The starting design is a nanobody set against a phage protein from Lactobacillaceae.

Target: MKYTSFEKETLIEALELLFDKRGLNYLHQDDNGTYYPQNPDAPDEETPWDEPYDAKTANTISSLIEKLSE

Starting nanobody: QVQLVESGGSLVQPGGSLRLSCAASGRTSSIKAMGWFRQAPGKEREFVAAIRLISGYTNYADSAKGRFTLSRDNTKNTVYLQMNSLKPDDTAVYYCAAMLQFGNLGKEENYDYWGQGTQVTVSS

Backbone model:
């Protein structure tokens, strides 16, 4: 399915807002930029233990924005 | 290639205000976000504020909230950092940065292009 430029921009805006409004800017990223879930036993005390869904959501949003930006 | 040019850094007294500008040129349609970082002498560079160019969402470091306002012009090629109620602790070189691939706004590693910096000095 092919989107118009306006449709792509509208979708990207919605995805950015979802990311930001869900508060996902706190997540840690590996060297490839991939967001990952925090384990309660992890040594990183700066970030509260996050649920697996936050990392999955962040990675999904990032992948979708990349595809729409092609 | 993206080029970033900061301006507006100056010497001010505590409680004063400054407005920093950052103008982007080159392949500016590739930019997803623009932000400001700062580095005081002997300290690591730290996040100040950033804006998503499509959505307009702004994120601020705790040290900037309530005092600094980040905005963009109609072309989305220039961002402005309005700094009010300046304190000596705000003394630093302020760097503009541009993010090409969507990412966490506060993470320095996500910014691909950097300006030369503009000095802000708040004398006590």
């Amino acid at each position: 399915m092919k989107y118009t430029s306006f449709e792509k921009e509208t979708l990207i805006e919605a995805l950015e807002l979802l990311f930001d409004k869900r508060g996902l800017n706190y997540l840690h990223q590996d060297d490839n930029g991939t967001y990952y879930p925090q384990n309660p036993d992890a040594p990183d005390e700066e970030t509260p233990w996050d649920e697996p869904y936050d990392a999955k959501t962040a990675n999904t949003i990032s992948s979708l924005i990349e595809k729409l930006s092609e | 290639q993206v080029q970033l040019v900061e301006s507006g850094g100056s010497l001010v007294q505590p409680g004063g205000s400054l407005r920093l500008s950052c103008a982007a040129s080159g392949r500016t349609s590739s930019i997803k976000a623009m932000g400001w970082f700062r580095q005081a002498p002997g300290k690591e560079r730290e996040f100040v504020a950033a804006i998503r160019l499509i959505s307009g969402y702004t994120n601020y470091a705790d040290s900037a909230k309530g005092r600094f306002t980040l905005s963009r012009d109609n072309t989305k090629n220039t961002v402005y950092l309005q700094m009010n109620s300046l304190k000596p602790d705000d003394t630093a070189v302020y760097y503009c940065a541009a993010m090409l691939q969507f990412g966490n706004l506060g993470k320095e590693e996500n910014y691909d292009y950097w300006g030369q910096g503009t000095q802000v000095t708040v004398s006590s």

Numbering runs sequentially along each chain, without an antibody scheme. Every structure and outcome here is a computed prediction, untested by experiment.

The nanobody's CDR2 lies along the target helix bearing Glu13, Glu16, Leu17 and Asp20, where binder Arg52 forms a salt bridge with Asp20. From CDR3, Phe102 rests on target Glu16, Phe19, Ile61 and Ile65, while Asn104 hydrogen-bonds to the backbone of a target loop at Asn25 and Leu27. Below, replaced residues are always the binder's and their contact partners the target's. Each trial is compared with the parent, the best design so far.

The first trial is Arg52→Tyr/Tyr57→His/Gly103→Met/Leu105→Ser. Arg52 and Tyr57 both meet Asp20, Gly103 grazes Asn25 and Tyr35, and the Leu105 backbone bonds to Asn25. The set is predicted to destabilize the complex. The binder shifts, bringing Tyr52 onto Ile12, Glu16 and Ile65, His57 to Ser62 and Met103 to Glu9, while Ser105 has no lasting partner. These contacts may not repay the lost salt bridge.

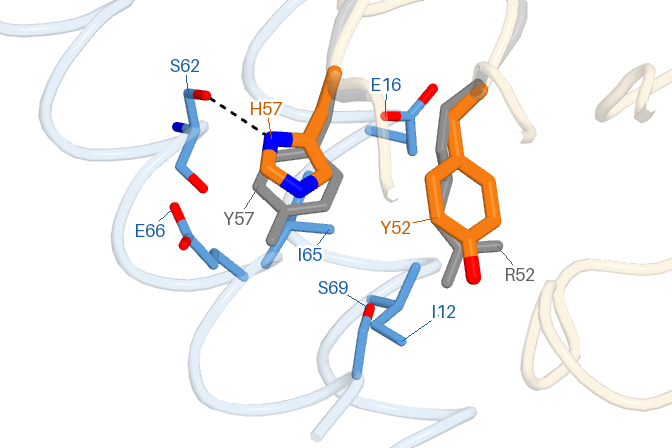
Arg52→Tyr/Tyr57→His near target Glu16, Ser62 and Ile65, with the old binder laid onto the new pose, old side chains gray, new ones orange and target residues blue. These views use one predicted model apiece and draw its polar contacts as dashes; a bond that most other predictions lack is treated as absent in the text.

Lys32→Phe changes a CDR1 residue that hydrogen-bonds to Ser69. It is predicted to stabilize the complex and is carried forward. Phe32 lies against Ile65, and covering that nonpolar side chain is probably worth more than an exposed hydrogen bond, for which water competes.

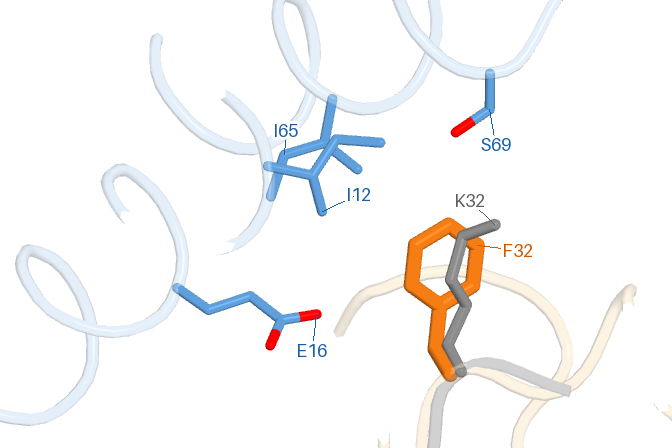
Lys32→Phe beside target Ile65 and Ser69.

Next comes Ser55→Val/Tyr57→Lys/Phe102→His/Asn104→Glu. In this parent Ser55 hydrogen-bonds to Glu16, Tyr57 rests on Asp20 and Lys21, Phe102 covers the patch around Phe19, and Asn104 bonds to Leu27 and Tyr35. The combination is predicted to destabilize the complex severely, and no reliable pose emerges. Polar histidine may suit the nonpolar patch poorly, but the four effects cannot be separated.

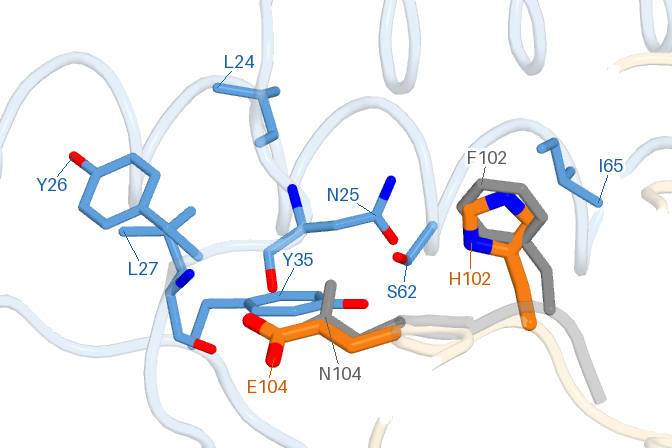
Phe102→His/Asn104→Glu laid onto the parent's pose, near target Asn25, Tyr35 and Ile65.

Phe32→Tyr/Ser55→Pro/Asn104→Gly/Lys107→Pro alters residues touching Ile65, Glu16, the Asn25 loop and Gln29, respectively. A large destabilization is predicted, with the binder's placement uncertain. Proline can donate no hydrogen bond and glycine has no side chain to pack, so several supports may go at once.

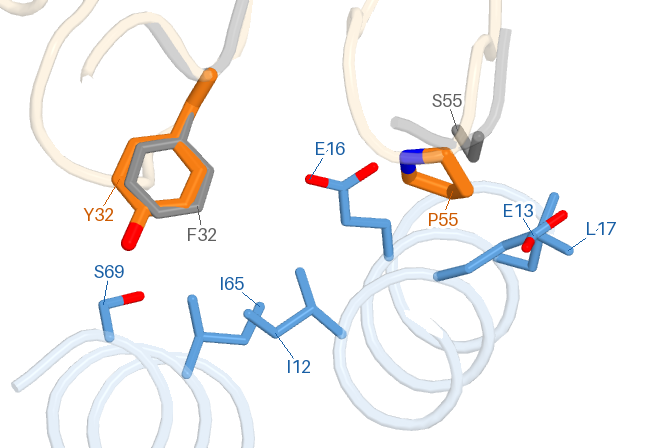
Phe32→Tyr/Ser55→Pro laid onto the parent's pose, near target Glu16, Leu17 and Ile65.

In Tyr57→Gly/Met99→Gln/Asn104→Leu/Gly106→Asp, Tyr57 starts on Asp20 and Lys21 and Asn104 on the target loop, while Met99 and Gly106 have no persistent contacts. The variant is predicted to stabilize the complex and becomes the parent. Leu104 nestles among Phe19, Asn25, Gln29 and Tyr35, Gly57 only brushes Asp20, and Gln99 and Asp106 stay clear. Leucine against two aromatic rings is a plausible source of the gain, though it is not isolated.

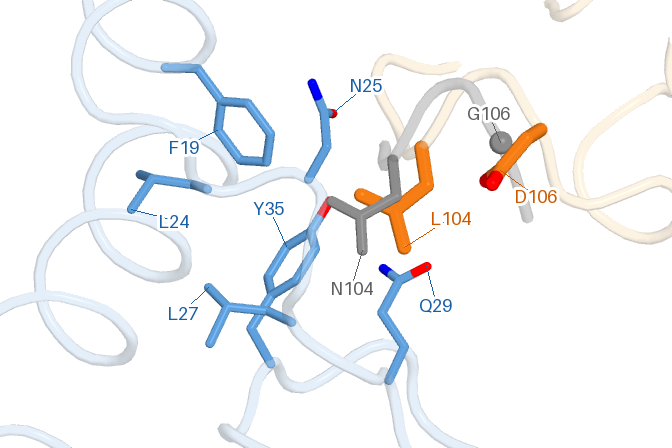
Asn104→Leu/Gly106→Asp with target Phe19, Asn25, Gln29 and Tyr35.

Ser55→Tyr enlarges a residue that sits against Glu13, Glu16 and Leu17 and bonds to Glu16 through both backbone and side chain. The prediction is a less stable complex. Tyr55 reaches Asp20 and keeps the backbone bond but loses the side-chain one, which apparently matters more than added surface.

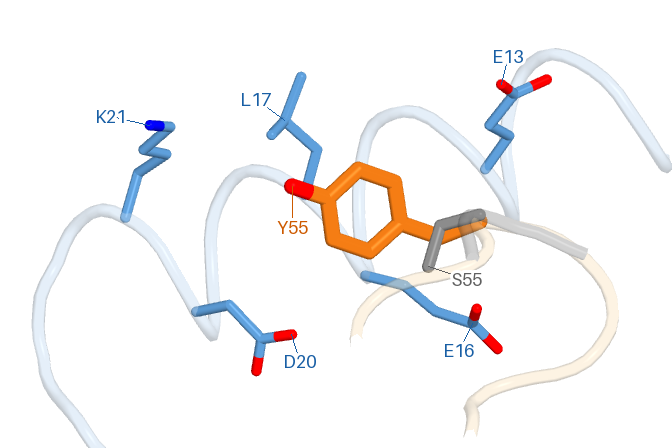
Ser55→Tyr over target Glu16, Leu17 and Asp20.

Asn110→Glu changes a residue in marginal contact with Gln29. This is predicted to destabilize the complex. Glu110 is just as marginal, so contacts offer no explanation, although extra negative charge may be unwelcome near an acidic target.

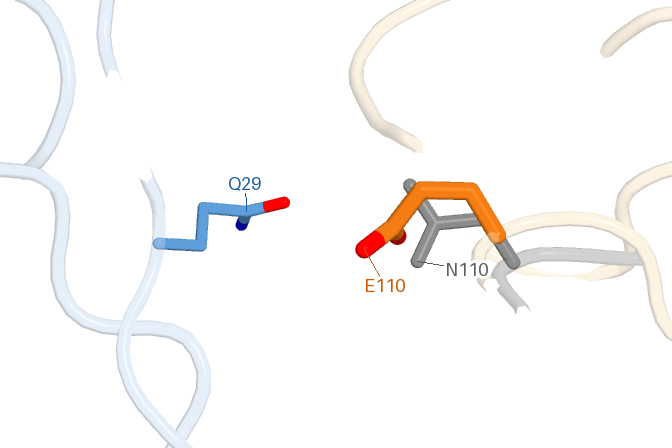
Asn110→Glu near target Gln29.

Ser55→Trp returns to the serine doubly bonded to Glu16. The replacement is predicted to destabilize the complex. Like tyrosine, Trp55 extends to Asp20 and retains only the backbone bond, and a new bond from binder Arg52 to Asn25 does not compensate. Both results suggest that the small hydroxyl side chain is what suits this site.

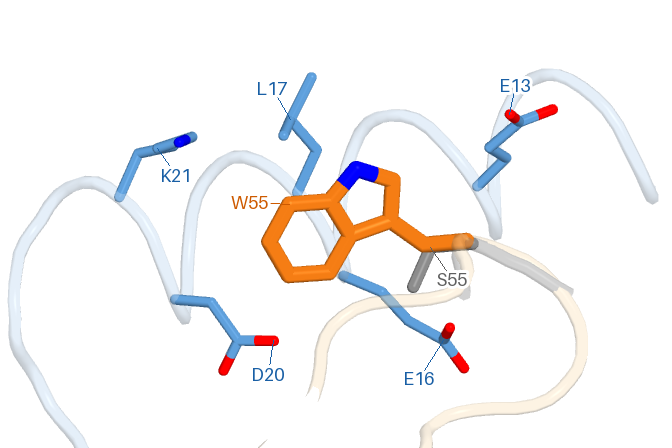
Ser55→Trp over target Glu16, Leu17 and Asp20.

Phe32→Pro/Asn110→Leu replaces the ring on Ile65 and the residue skimming Gln29. Predicted stability falls sharply. Pro32 leaves Ile65 and scarcely reaches Glu16, while Leu110 remains peripheral. Lost nonpolar packing is the likelier cause, perhaps with distortion of CDR1 by proline.

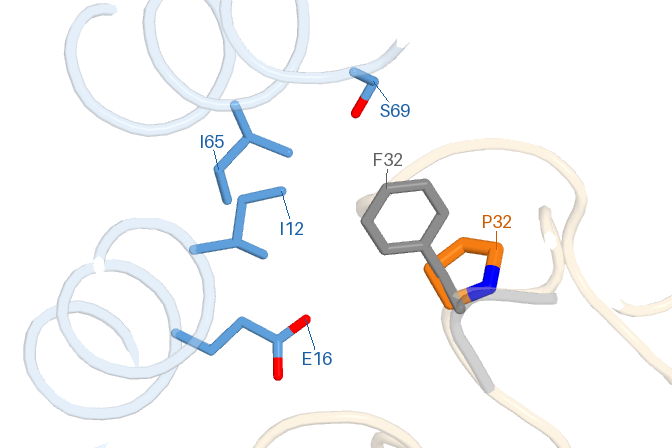
Phe32→Pro near target Glu16 and Ile65.

Ile54→Thr/Leu104→Asn changes an isoleucine lying on Ile12 and Glu13 and the leucine beside Phe19 and Tyr35. The pair is predicted to destabilize the complex. Thr54 keeps the same neighbors, whereas Asn104 regains backbone bonds to Asn25 and Leu27 but gives up Phe19, Gln29 and Tyr35. This hints that packing outweighs hydrogen bonding at 104, though threonine may share the cost.

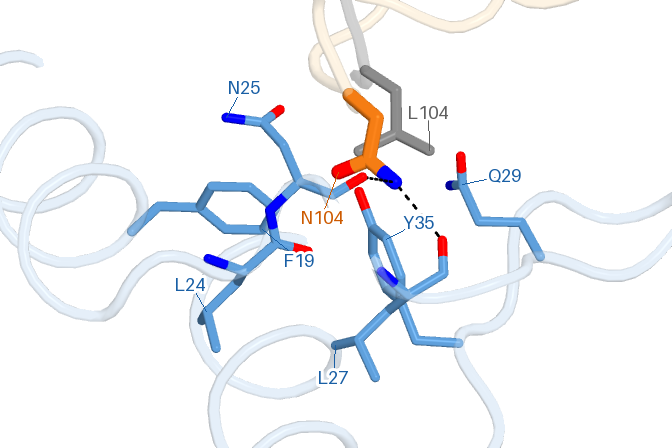
Leu104→Asn among target Phe19, Asn25, Leu27 and Tyr35.

Ile54→Arg/Asn110→Gln again varies the residue on Ile12 and Glu13, along with the one near Gln29. Predicted stability is essentially unchanged, and the parent stays. Arg54 adds a salt bridge to Glu9 and Gln110 bonds to Gln29, while binder Ser55 loses packing on Glu16. Such polar pairs may gain little over contact with water.

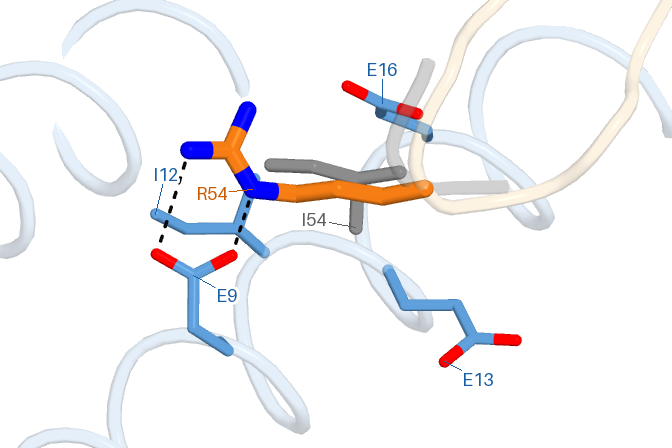
Ile54→Arg near target Glu9, Ile12 and Glu13.

Gly103→Thr/Glu109→Gly takes a glycine that grazes Tyr35 and a glutamate with no stable partner. Together they are predicted to stabilize the complex, and both are kept. Thr103 hydrogen-bonds to Gln29, while Gly109 makes no lasting contact. The new bond could be responsible, as could removing a negative charge near the acidic target.

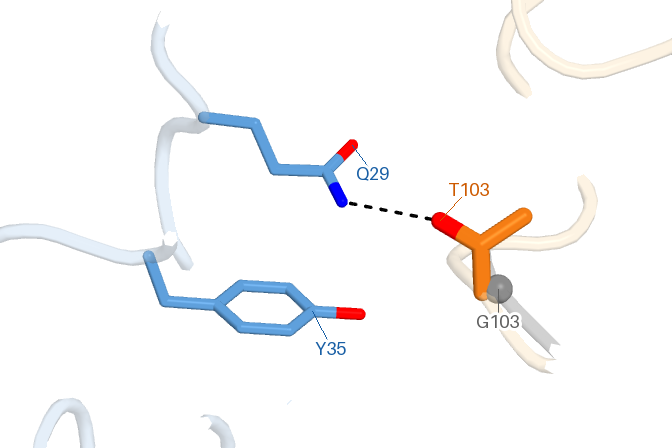
Gly103→Thr beside target Gln29 and Tyr35.

Phe32→Arg/Gln99→Ile/Phe102→Leu/Leu104→Asn changes the noncontacting Gln99 and three residues that between them cover Phe19, Tyr35, Ile61 and Ile65. It is predicted to destabilize the complex greatly. No dependable pose is found, plausibly because so much nonpolar contact is disturbed together.

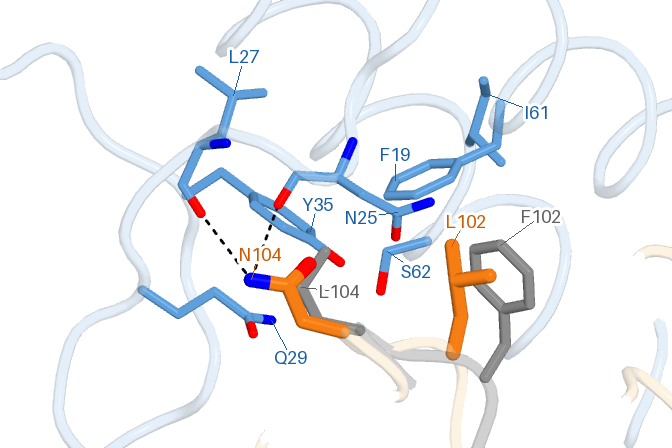
Phe102→Leu/Leu104→Asn near target Phe19, Tyr35 and Ile61.

Arg52→His/Ser55→Phe replaces the salt-bridge partner of Asp20 and the hydrogen-bond partner of Glu16. The complex is predicted to be far less stable, and its geometry is unresolved. Histidine is shorter than arginine and mostly neutral, and phenylalanine lacks a hydroxyl, so both holds on the acidic helix probably suffer.

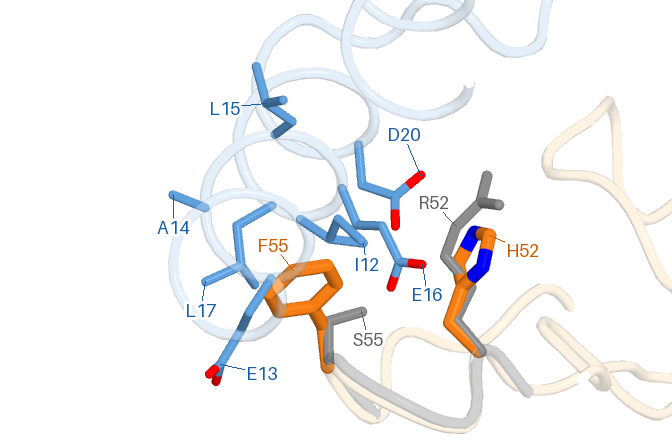
Arg52→His/Ser55→Phe laid onto the parent's pose, along target Glu16, Leu17 and Asp20.

Ile54→Thr/Ser55→Asn/Phe102→Tyr/Thr103→Asn makes conservative changes to residues touching Ile12, Glu16, the Phe19 patch and Gln29, respectively. A steep loss of stability is predicted, with no trustworthy pose. Tyrosine's hydroxyl might be hard to bury at 102, but any of the four could contribute.

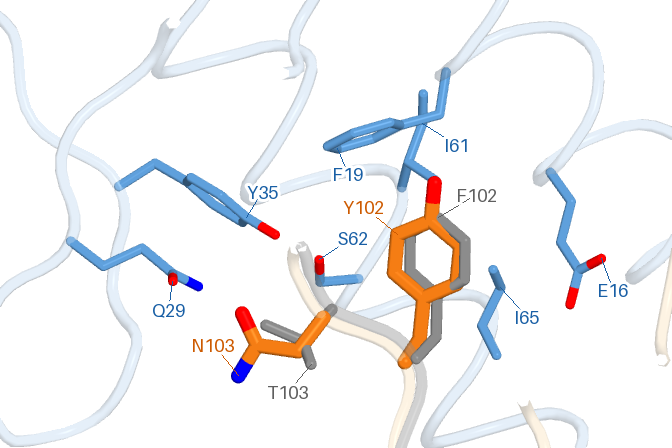
Phe102→Tyr/Thr103→Asn laid onto the parent's pose, near target Phe19, Gln29 and Ile65.

In Arg52→Gly/Asn59→Ser/Leu104→Gln/Lys107→His, Arg52 pairs with Asp20 and Leu104 sits by Phe19 and Tyr35, while Asn59 just reaches Asn25 and Lys107 now has no regular partner. This is predicted to destabilize the complex strongly. The binder cannot be placed with confidence, perhaps because both the salt bridge and the leucine are gone.

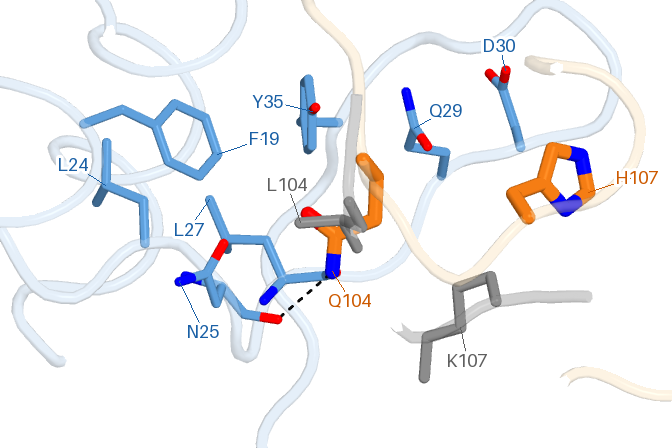
Leu104→Gln/Lys107→His near target Phe19, Gln29 and Tyr35.

Arg52→Leu changes only the arginine that lies on Glu16 and pairs with Asp20. That alone is predicted to destabilize the complex severely. Leu52 still touches Glu16 but loses Asp20 entirely. Arginine's reach and charge thus appear central, in keeping with the losses whenever tyrosine, histidine or glycine takes its place.

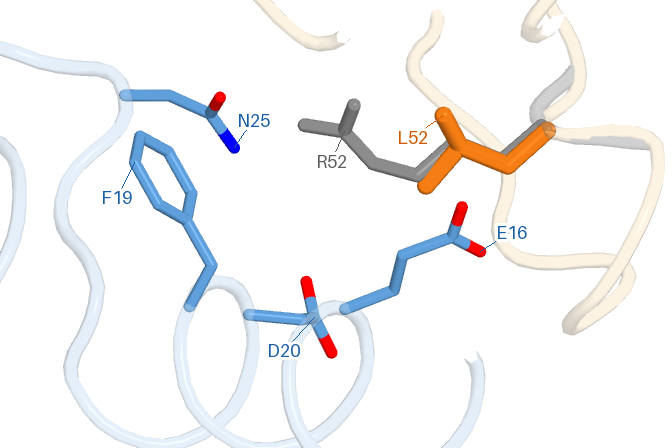
Arg52→Leu near target Glu16 and Asp20.

The best design carries Lys32→Phe/Tyr57→Gly/Met99→Gln/Gly103→Thr/Asn104→Leu/Gly106→Asp/Glu109→Gly. It is predicted to form a much more stable complex than the starting nanobody, with a confidently modelled interface.

Best design: QVQLVESGGSLVQPGGSLRLSCAASGRTSSIFAMGWFRQAPGKEREFVAAIRLISGGTNYADSAKGRFTLSRDNTKNTVYLQMNSLKPDDTAVYYCAAQLQFTLLDKEGNYDYWGQGTQVTVSS

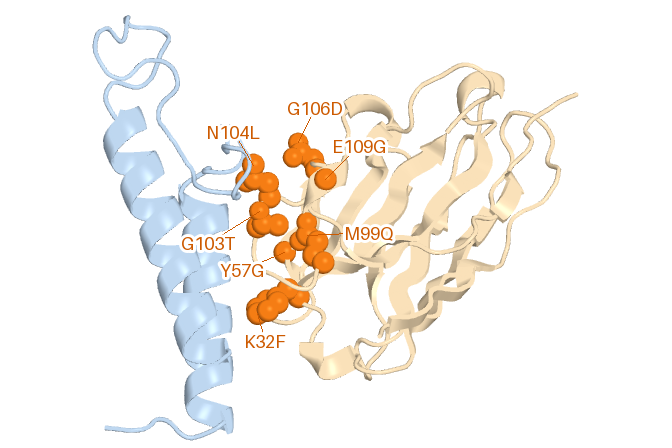
The whole final complex, with the target pale blue, the binder pale orange and side chains that differ from the start as orange spheres.

For this target, the predictions favor precise polar contacts along the acidic helix, with nonpolar packing beside it. Binder position 52 calls for arginine to pair with target Asp20, and 55 for serine to bond with Glu16. Phenylalanine at 32 covers target Ile65, phenylalanine at 102 spans Phe19, Ile61 and Ile65, and leucine at 104 fits against Phe19 and Tyr35. Threonine at 103 and asparagine at 110 bond to target Gln29, and isoleucine at 54 rests on Ile12, though arginine there seems tolerated. The evidence for 102, 103 and 104 comes only from combined replacements. The predictions disfavor losing Arg52, placing large aromatic rings at 55 or glutamate at 110, and, less certainly, putting proline at 32 or polar side chains at 102 and 104.